Side-chain replacements in a minibinder against a Bacteroidota cytoskeletal protein

The target is a polymer-forming cytoskeletal protein from Bacteroidota.

Target sequence: MFNSKNSESGAASAKSMLVSNRINHGTELNGELISDGDIRVEGIIRGTLRCKSKVAIGPSGAVEGDIFCKNADIEGKISGDIEVNDTLILKSTAVVEGNIHTGKIVIENGARFNGVCTMGGKEKRNTHAEKANTTPTREREAQAVA

Starting binder sequence: SSPDRLVFEKEKNANAILRMLRIAQKLGSPEGEDAAMRIWDNAQQAGKEDDYEAIFREFMRELAEIMRRRAQ

Backbone model:
Amino acid sequence: MFNSKNSESGAASAKSMLVSNRINHGTELNGELISDGDIRVEGIIRGTLRCKSKVAIGPSGAVEGDIFCKNADIEGKISGDIEVNDTLILKSTAVVEGNIHTGKIVIENGARFNGVCTMGGKEKRNTHAEKANTTPTREREAQAVA
Amino acid sequence: SSPDRLVFEKEKNANAILRMLRIAQKLGSPEGEDAAMRIWDNAQQAGKEDDYEAIFREFMRELAEIMRRRAQ
């Protein structure tokens, strides 16, 4: 946990004591990393990264496989699919090959992306107000957004 | 002056700007990347970001000029 001290602004700092996980440069994980807390990657992950919170891929970080998280900041390299419930930030050094599904995307000048980006748009589960556009393709996209 | 970042939310088509950036990047043109960002930002500020054809047409026209100057 970096910066557990911020002190007087108070409750927010104390409540962000969620365990922060860091994969340092020179470290490689093969498999699936699952976490409730934030994850910072400066090394290599080959496989799946599932996080209920924020994922930050540093400029030396790389993920070969899929990422599922709430929010993501990408400065490094990703080869695979990225599903971000809320906000994905592609920073200027980011290099992404694969598909993105996210509620919001921020694109910095210089970010490199090759693939398809789909924004939210889940089927409304309890209503059919948008019935005219309930194609099977939309259903598949809605299931991809977790 | 081109912006540092662009923001896209639900129901917006981020693929268009991402494609424009990729085209400029394939040509090795940082000036083209700046143009893509600026043209999109101007359209967003004017409330015209849904007119993808106009945005792309303006981008390709500017990119062509940039590449012409580089070839001379």
């Amino acid at each position: 946990m970096f910066n557990s001290k911020n002190s007087e602004s108070g409750a927010a700092s104390a409540k962000s004591m969620l365990v922060s996980n860091r994969i340092n440069h020179g470290t490689e994980l093969n498999g699936e990393l699952i976490s409730d807390g934030d994850i910072r990657v400066e090394g290599i992950i080959r496989g799946t990264l599932r996080c209920k919170s924020k994922v930050a891929i540093g400029p030396s970080g790389a993920v070969e496989g899929d990422i599922f998280c709430k929010n993501a900041d990408i400065e490094g390299k990703i080869s695979g699919d990225i599903e971000v419930n809320d906000t994905l930030i592609l920073k200027s050094t980011a290099v992404v090959e694969g598909n993105i599904h996210t509620g919001k995307i921020v694109i910095e000048n210089g970010a490199r992306f090759n693939g398809v980006c789909t924004m939210g748009g889940k089927e409304k589960r309890n209503t059919h107000a948008e019935k005219a556009n309930t194609t099977p393709t939309r259903e598949r996209e809605a299931q991809a957004v977790a | 002056s081109s912006p540092d970042r662009l923001v896209f939310e639900k129901e917006k088509n981020a693929n268009a700007i991402l494609r424009m950036l990729r085209i400029a990047q394939k040509l090795g043109s940082p000036e083209g990347e700046d143009a893509a960002m600026r043209i999109w930002d101007n359209a967003q500020q004017a409330g015209k970001e849904d007119d993808y054809e106009a945005i792309f047409r303006e981008f390709m026209r500017e990119l062509a000029e940039i590449m012409r100057r580089r070839a001379q």

Every structure and every statement about binding here comes from a prediction of the interface, and nothing is measured.

The first mutant, E9->V/E11->F/L21->M, scores far below the starting design, which remains the parent sequence, the best so far. In the parent, the binder's loop residue E9 rests against target K104, while E11 and L21 in helix 1 graze target M119 and I107, respectively. The mutant cannot be placed reliably on the target, so there are no new contacts to read and no single replacement can be blamed.

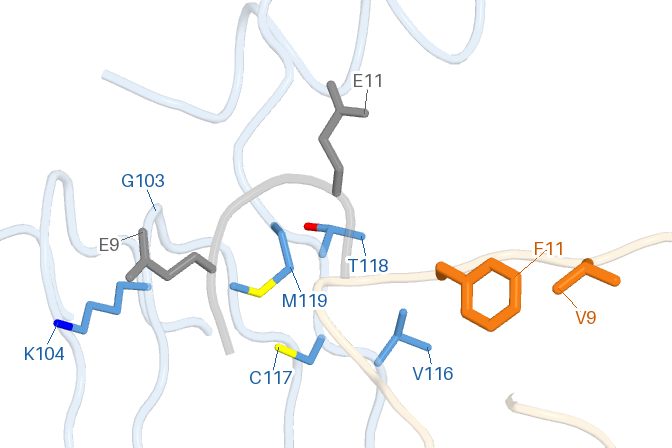
E11->F and E9->V are overlaid on the parent pose near target K104, T118 and M119, with old side chains gray, new ones orange and target residues blue. Here and below, any dashes link polar atoms that lie close in one sampled model; some don't hold up in repeat predictions, and the text doesn't count them.

D34->A, in the binder's helix 2, is predicted to weaken binding greatly. The aspartate forms a hydrogen bond with N109 in a target loop, whereas alanine keeps no lasting contact with the target. A methyl group cannot hydrogen-bond to an asparagine, so the missing polar link is the likely cost.

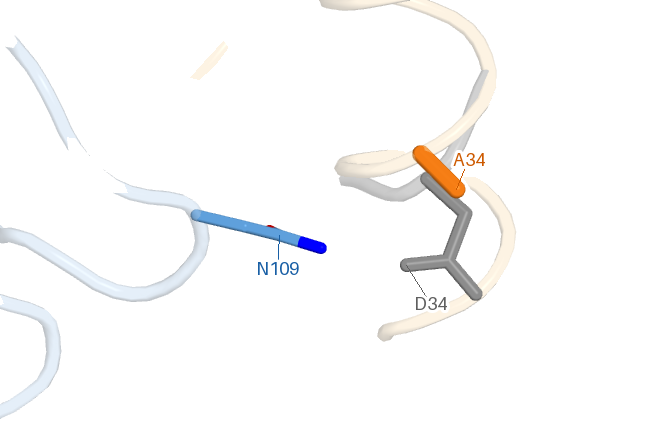
D34->A is shown beside target N109.

With F8->V/K10->L/E33->A, computed binding goes down sharply. In the parent, F8 on the binder's strand pairs its backbone with target I105 and lays its ring against target I105 and I107. Binder K10, in a loop, makes a backbone hydrogen bond to target G103, and E33 in helix 2 brushes target N109 and G110. No dependable bound arrangement emerges for the mutant. Valine may be too small to cover the two isoleucines, but its effect cannot be separated from the other replacements.

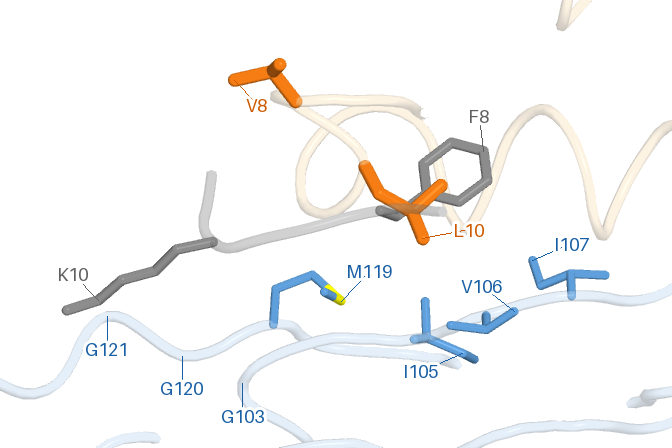
K10->L and F8->V are overlaid on the parent pose near target G103, I105, I107 and M119.

M37->Q is expected to hurt considerably. This methionine in helix 2 of the binder lies against target N109, while glutamine only skims target I107 and N109. Elsewhere, binder E9 gains a salt bridge to target K104 and binder E11 engages target T118 and M119, but the hydrogen bonds from binder K10 and R22 to the backbone of target G103 and F113 disappear. The flexible, nonpolar methionine probably seats the helix against the target loop better than an amide does.

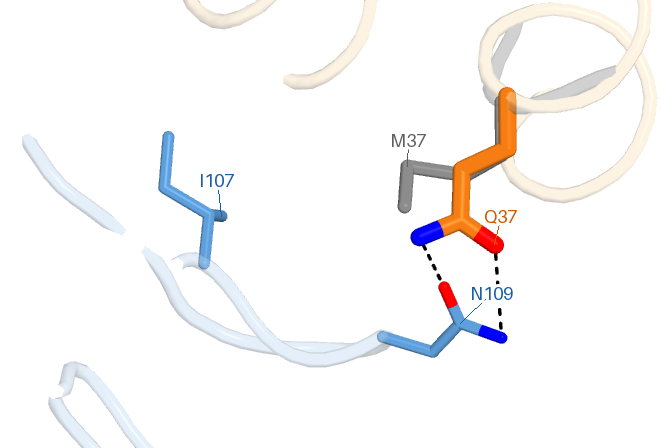
M37->Q appears with target I107 and N109, the parent superimposed on the mutant pose.

The mutant D4->T/L18->R/E33->K is computed to be highly unfavorable. In the parent, loop residue D4 makes a backbone hydrogen bond with target N109, L18 in helix 1 sits on target I107 and F113, and E33 lies at the edge of the interface. The mutant's position on the target is uncertain. Putting a charged arginine on a hydrophobic patch is a plausible cause, although the other two replacements may contribute.

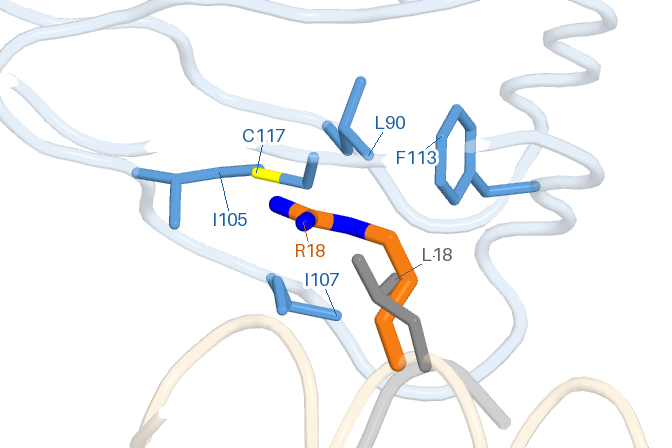
L18->R is overlaid on the parent pose among target L90, I105, I107, F113 and C117.

V7->I, on the binder's strand, is predicted to strengthen binding. Isoleucine touches the same target residues as valine, K104 and V106. Both side chains are beta-branched and suit a strand, and the extra carbon may fill the space a little better. Binder E11 also settles against target T118 and M119 and hydrogen-bonds to the latter's backbone, while binder K10 loses its bond to target G103, so part of the gain may be indirect. The parent sequence now carries I7.

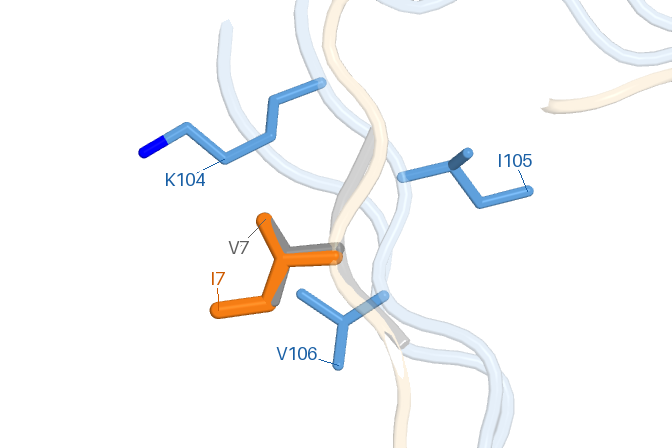
V7->I is shown with target K104, I105 and V106.

E49->A leaves computed binding about where it is. Neither side chain at this binder loop position holds a contact with the target, which fits the neutral result. The pose shifts and binder R22 no longer leans on target N114, without evident cost. The parent sequence keeps E49.

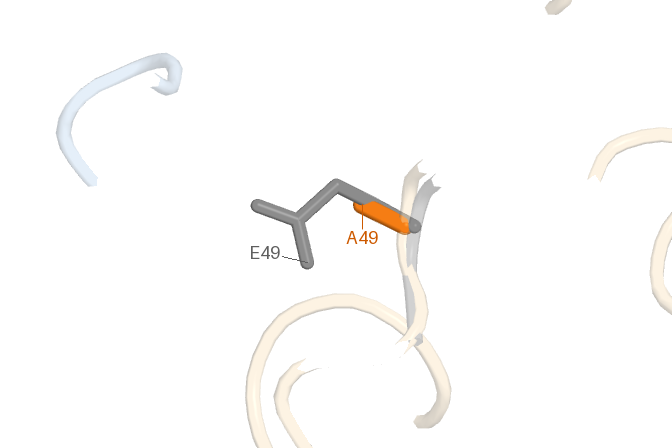
E49->A is shown with the parent superimposed on the mutant pose and no target residue near enough to draw.

R5->K scores roughly level with the parent sequence. On the binder's strand, arginine lies across target V106 and E108 and forms a salt bridge with the glutamate. Lysine keeps the packing without the bridge, and binder R22 loses its contact with target N114. This suggests that the salt bridge is dispensable when a long side chain still covers the site. R5 is retained.

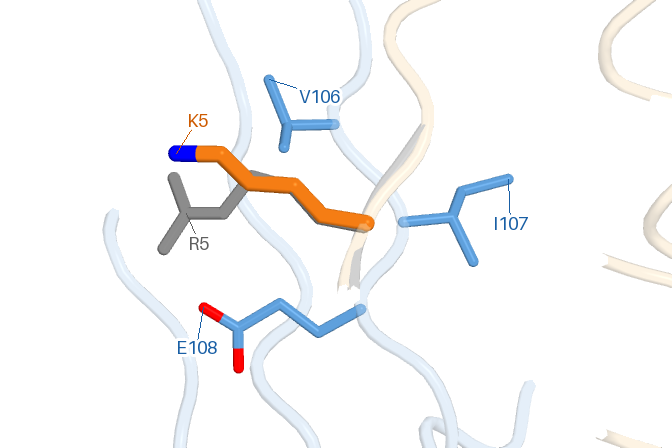
R5->K is shown beside target V106, I107 and E108.

For F8->G/E9->T/E11->F, the prediction is much weaker binding. The replacements remove the binder's ring from target I105 and I107, the glutamate that here touches and forms a salt bridge with target K104, and the glutamate that engages target T118 and M119. The mutant has no trustworthy placement. Glycine offers nothing to pack and tends to destabilize strands, which makes it a suspect, but all three positions are in the interface.

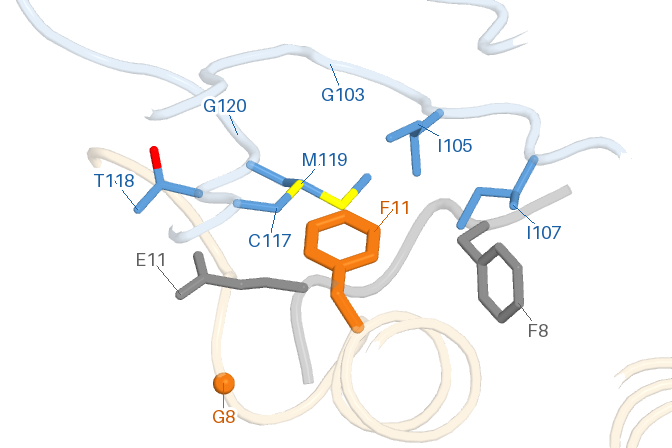
E11->F and F8->G are overlaid on the parent pose near target I105, I107, T118 and M119.

With K10->N/L18->F/W40->M, computed binding goes up. At binder position 18, leucine reaches target I107 and F113, and phenylalanine extends the coverage to target L90 and I105. Binder N10 only grazes target M119, as the lysine does, and position 40 in helix 2 has no persistent target contact before or after. Better filling of the hydrophobic patch is the most likely explanation, though no mutant isolates it. All three replacements join I7 in the parent sequence.

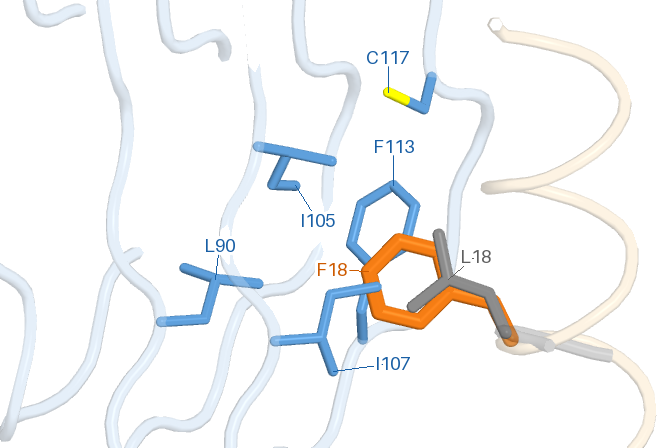
L18->F is shown among target L90, I105, I107, F113 and C117.

I17->Q/F18->R/K26->R, all in the binder's helix 1, scores far below the parent sequence. Beforehand, I17 lightly touches target I107, F18 covers the hydrophobic patch, and K26 has no regular partner on the target. The modelled complex is too uncertain to supply new contacts. Both mutants with arginine at position 18 behave this way, which suggests that the patch rejects charge, although each carries other replacements.

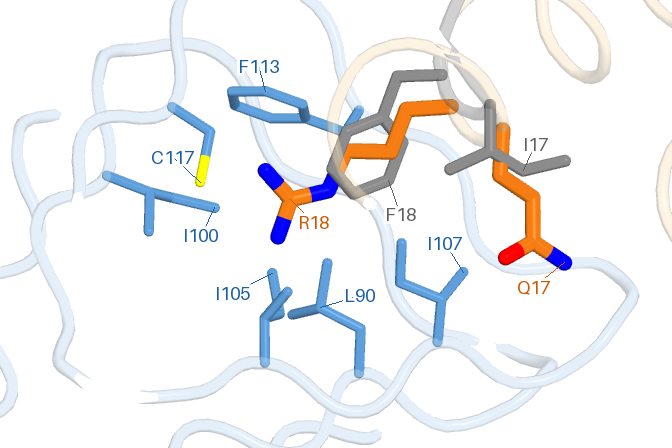
F18->R and I17->Q are overlaid on the parent pose near target L90, I105, I107 and F113.

D4->N/E11->Q/A14->M is expected to hurt badly. Binder N4 preserves the backbone bond to target N109. In helix 1, Q11 still touches target T118 and hydrogen-bonds to the backbone of target C117 and M119, but stops packing against M119. Binder M14 presses on target I105, C117 and M119, which alanine hardly reaches. Binder F8 gains contact with target M119, while binder N15 loses its packing on target C117. These contacts do not explain so large a drop, though crowding by the new methionine is one possibility.

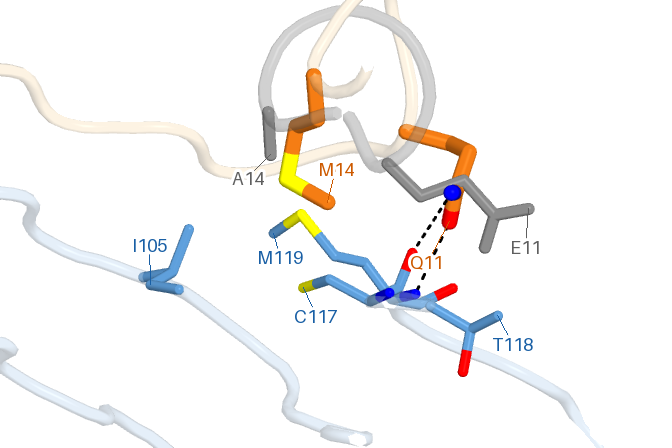
E11->Q and A14->M are shown with target I105, C117, T118 and M119.

Computed binding falls steeply for L6->Y/F8->N/F18->Y. In the parent, strand residues L6 and F8 pair with the backbone of target I107 and I105, and both phenylalanines cover hydrophobic target side chains. No reliable complex is predicted for the mutant. An amide at position 8 and a hydroxyl at 18 would be costly to bury without hydrogen-bond partners, and the ring at 6 may add a penalty of its own.

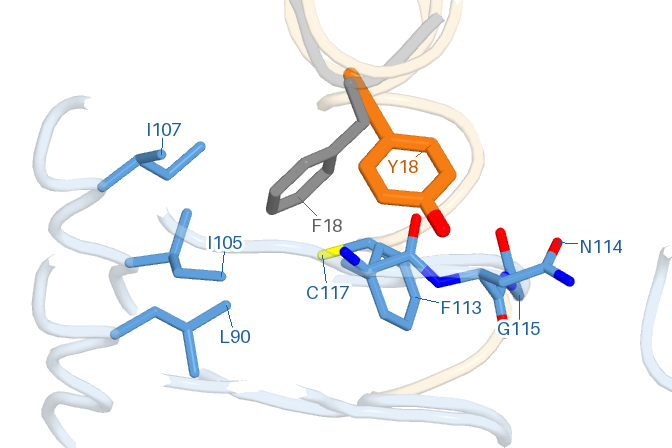
F18->Y is overlaid on the parent pose among target L90, I105, I107 and F113.

L6->F alone is computed to be strongly unfavorable. The backbone hydrogen bond to target I107 persists, and binder E9 gains a salt bridge with target K104, so the contacts leave the result unexplained. An aromatic ring may disturb how the strand fits against the rest of the binder, an idea consistent with the earlier mutant bearing tyrosine here.

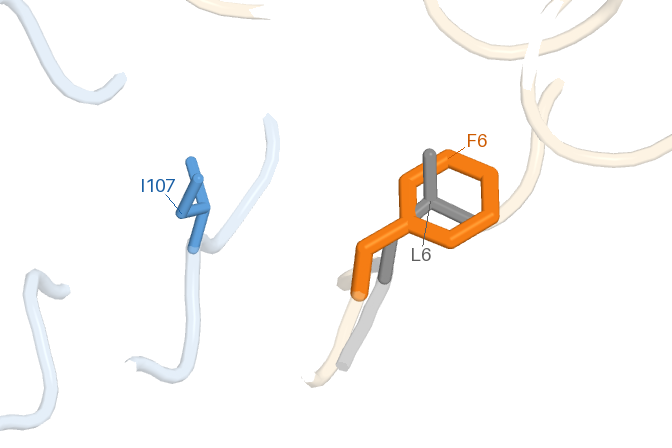
L6->F appears beside target I107, the parent superimposed on the mutant pose.

E9->Q makes little difference to predicted binding. Glutamine in this binder loop rests against target K104 just as glutamate does, so the negative charge appears unnecessary when the shape is kept. The parent sequence retains E9.

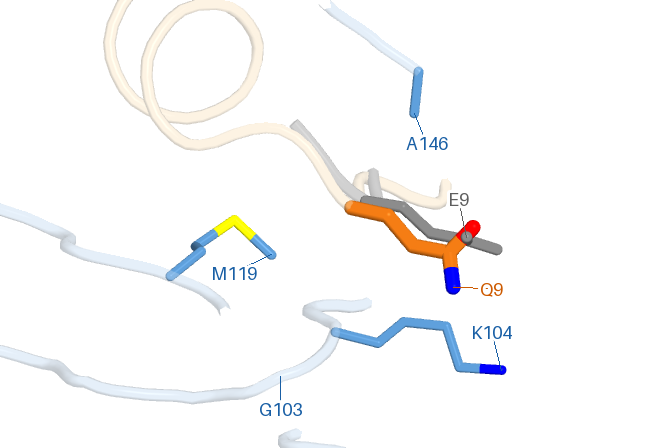
E9->Q is shown with target G103, K104 and M119.

L21->Y is predicted to weaken binding by a wide margin. Leucine in the binder's helix 1 makes only glancing contact with target I107, whereas tyrosine hydrogen-bonds to target N109 and the backbone of target G110. The added bonds do not account for the loss. Leucine's shape may matter for packing within the binder, which would also fit the earlier mutant containing methionine here.

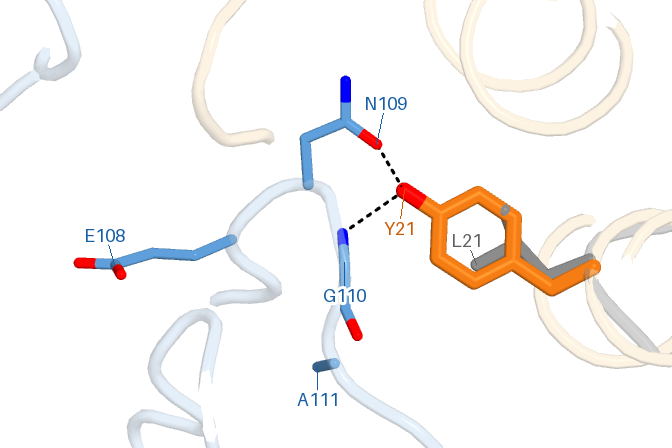
L21->Y appears with target E108, N109, G110 and A111, the parent superimposed on the mutant pose.

E33->Q scores about the same as the parent sequence. Glutamate in the binder's helix 2 just brushes target N109 and G110, and glutamine makes a hydrogen bond to the backbone of target G110. At the rim of the interface, such a bond may merely replace one with water. The replacement is not carried forward.

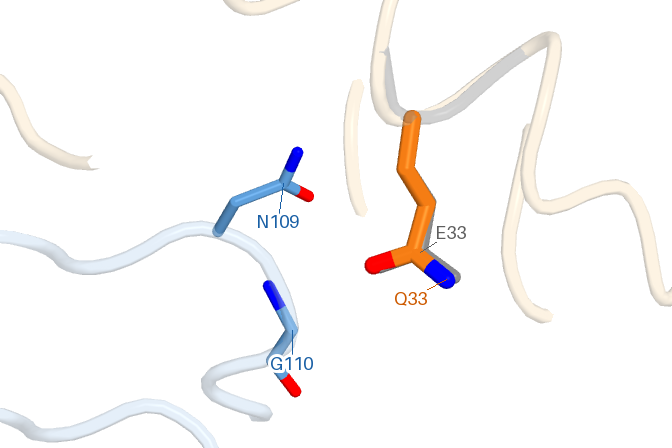
E33->Q appears with target N109 and G110, the parent superimposed on the mutant pose.

The best design overall carries V7->I/K10->N/L18->F/W40->M. Its computed binding is far above that of the starting design, and its interface is predicted with confidence.

Final binder sequence: SSPDRLIFENEKNANAIFRMLRIAQKLGSPEGEDAAMRIMDNAQQAGKEDDYEAIFREFMRELAEIMRRRAQ

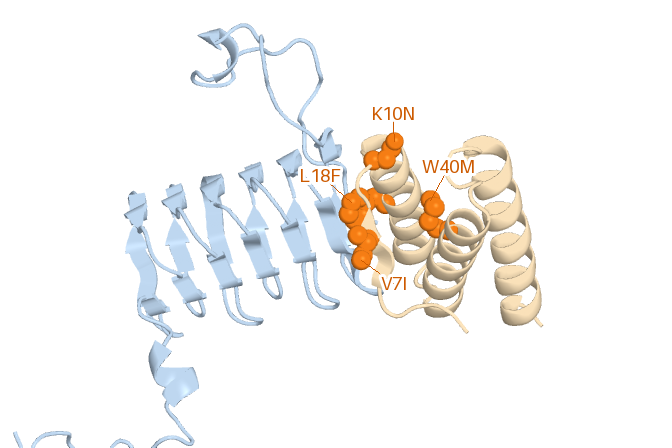
The whole final complex is shown with the target pale blue, the binder pale orange and the side chains that differ from the start as orange spheres.

The predictions favor a binder that pairs a strand with the target's strand and covers the hydrophobic surface beside it. Binder positions 4, 6 and 8 supply backbone hydrogen bonds to target N109, I107 and I105. Between them, position 5 accepts arginine or lysine, and position 7 does better with isoleucine than valine. The favored design has phenylalanine at both 8 and 18, together covering target L90, I105, I107 and F113, although that evidence comes from combined replacements. At target N109, the predictions favor a hydrogen-bonding side chain such as binder D34 alongside nonpolar packing from binder M37. Binder E11, N15, R22 and Q25 line helix 1 with hydrogen bonds to the target backbone, but none is tested alone.

The predictions tolerate glutamine at binder positions 9 and 33 and alanine at 49. They disfavor phenylalanine at 6, tyrosine at 21, alanine at 34 and glutamine at 37, as well as combinations that put a small or polar residue at 8, a charge or hydroxyl at 18, or methionine at 14. Extra contacts alone are a poor guide on this target, since several mutants gain them while predicted binding stays level or falls.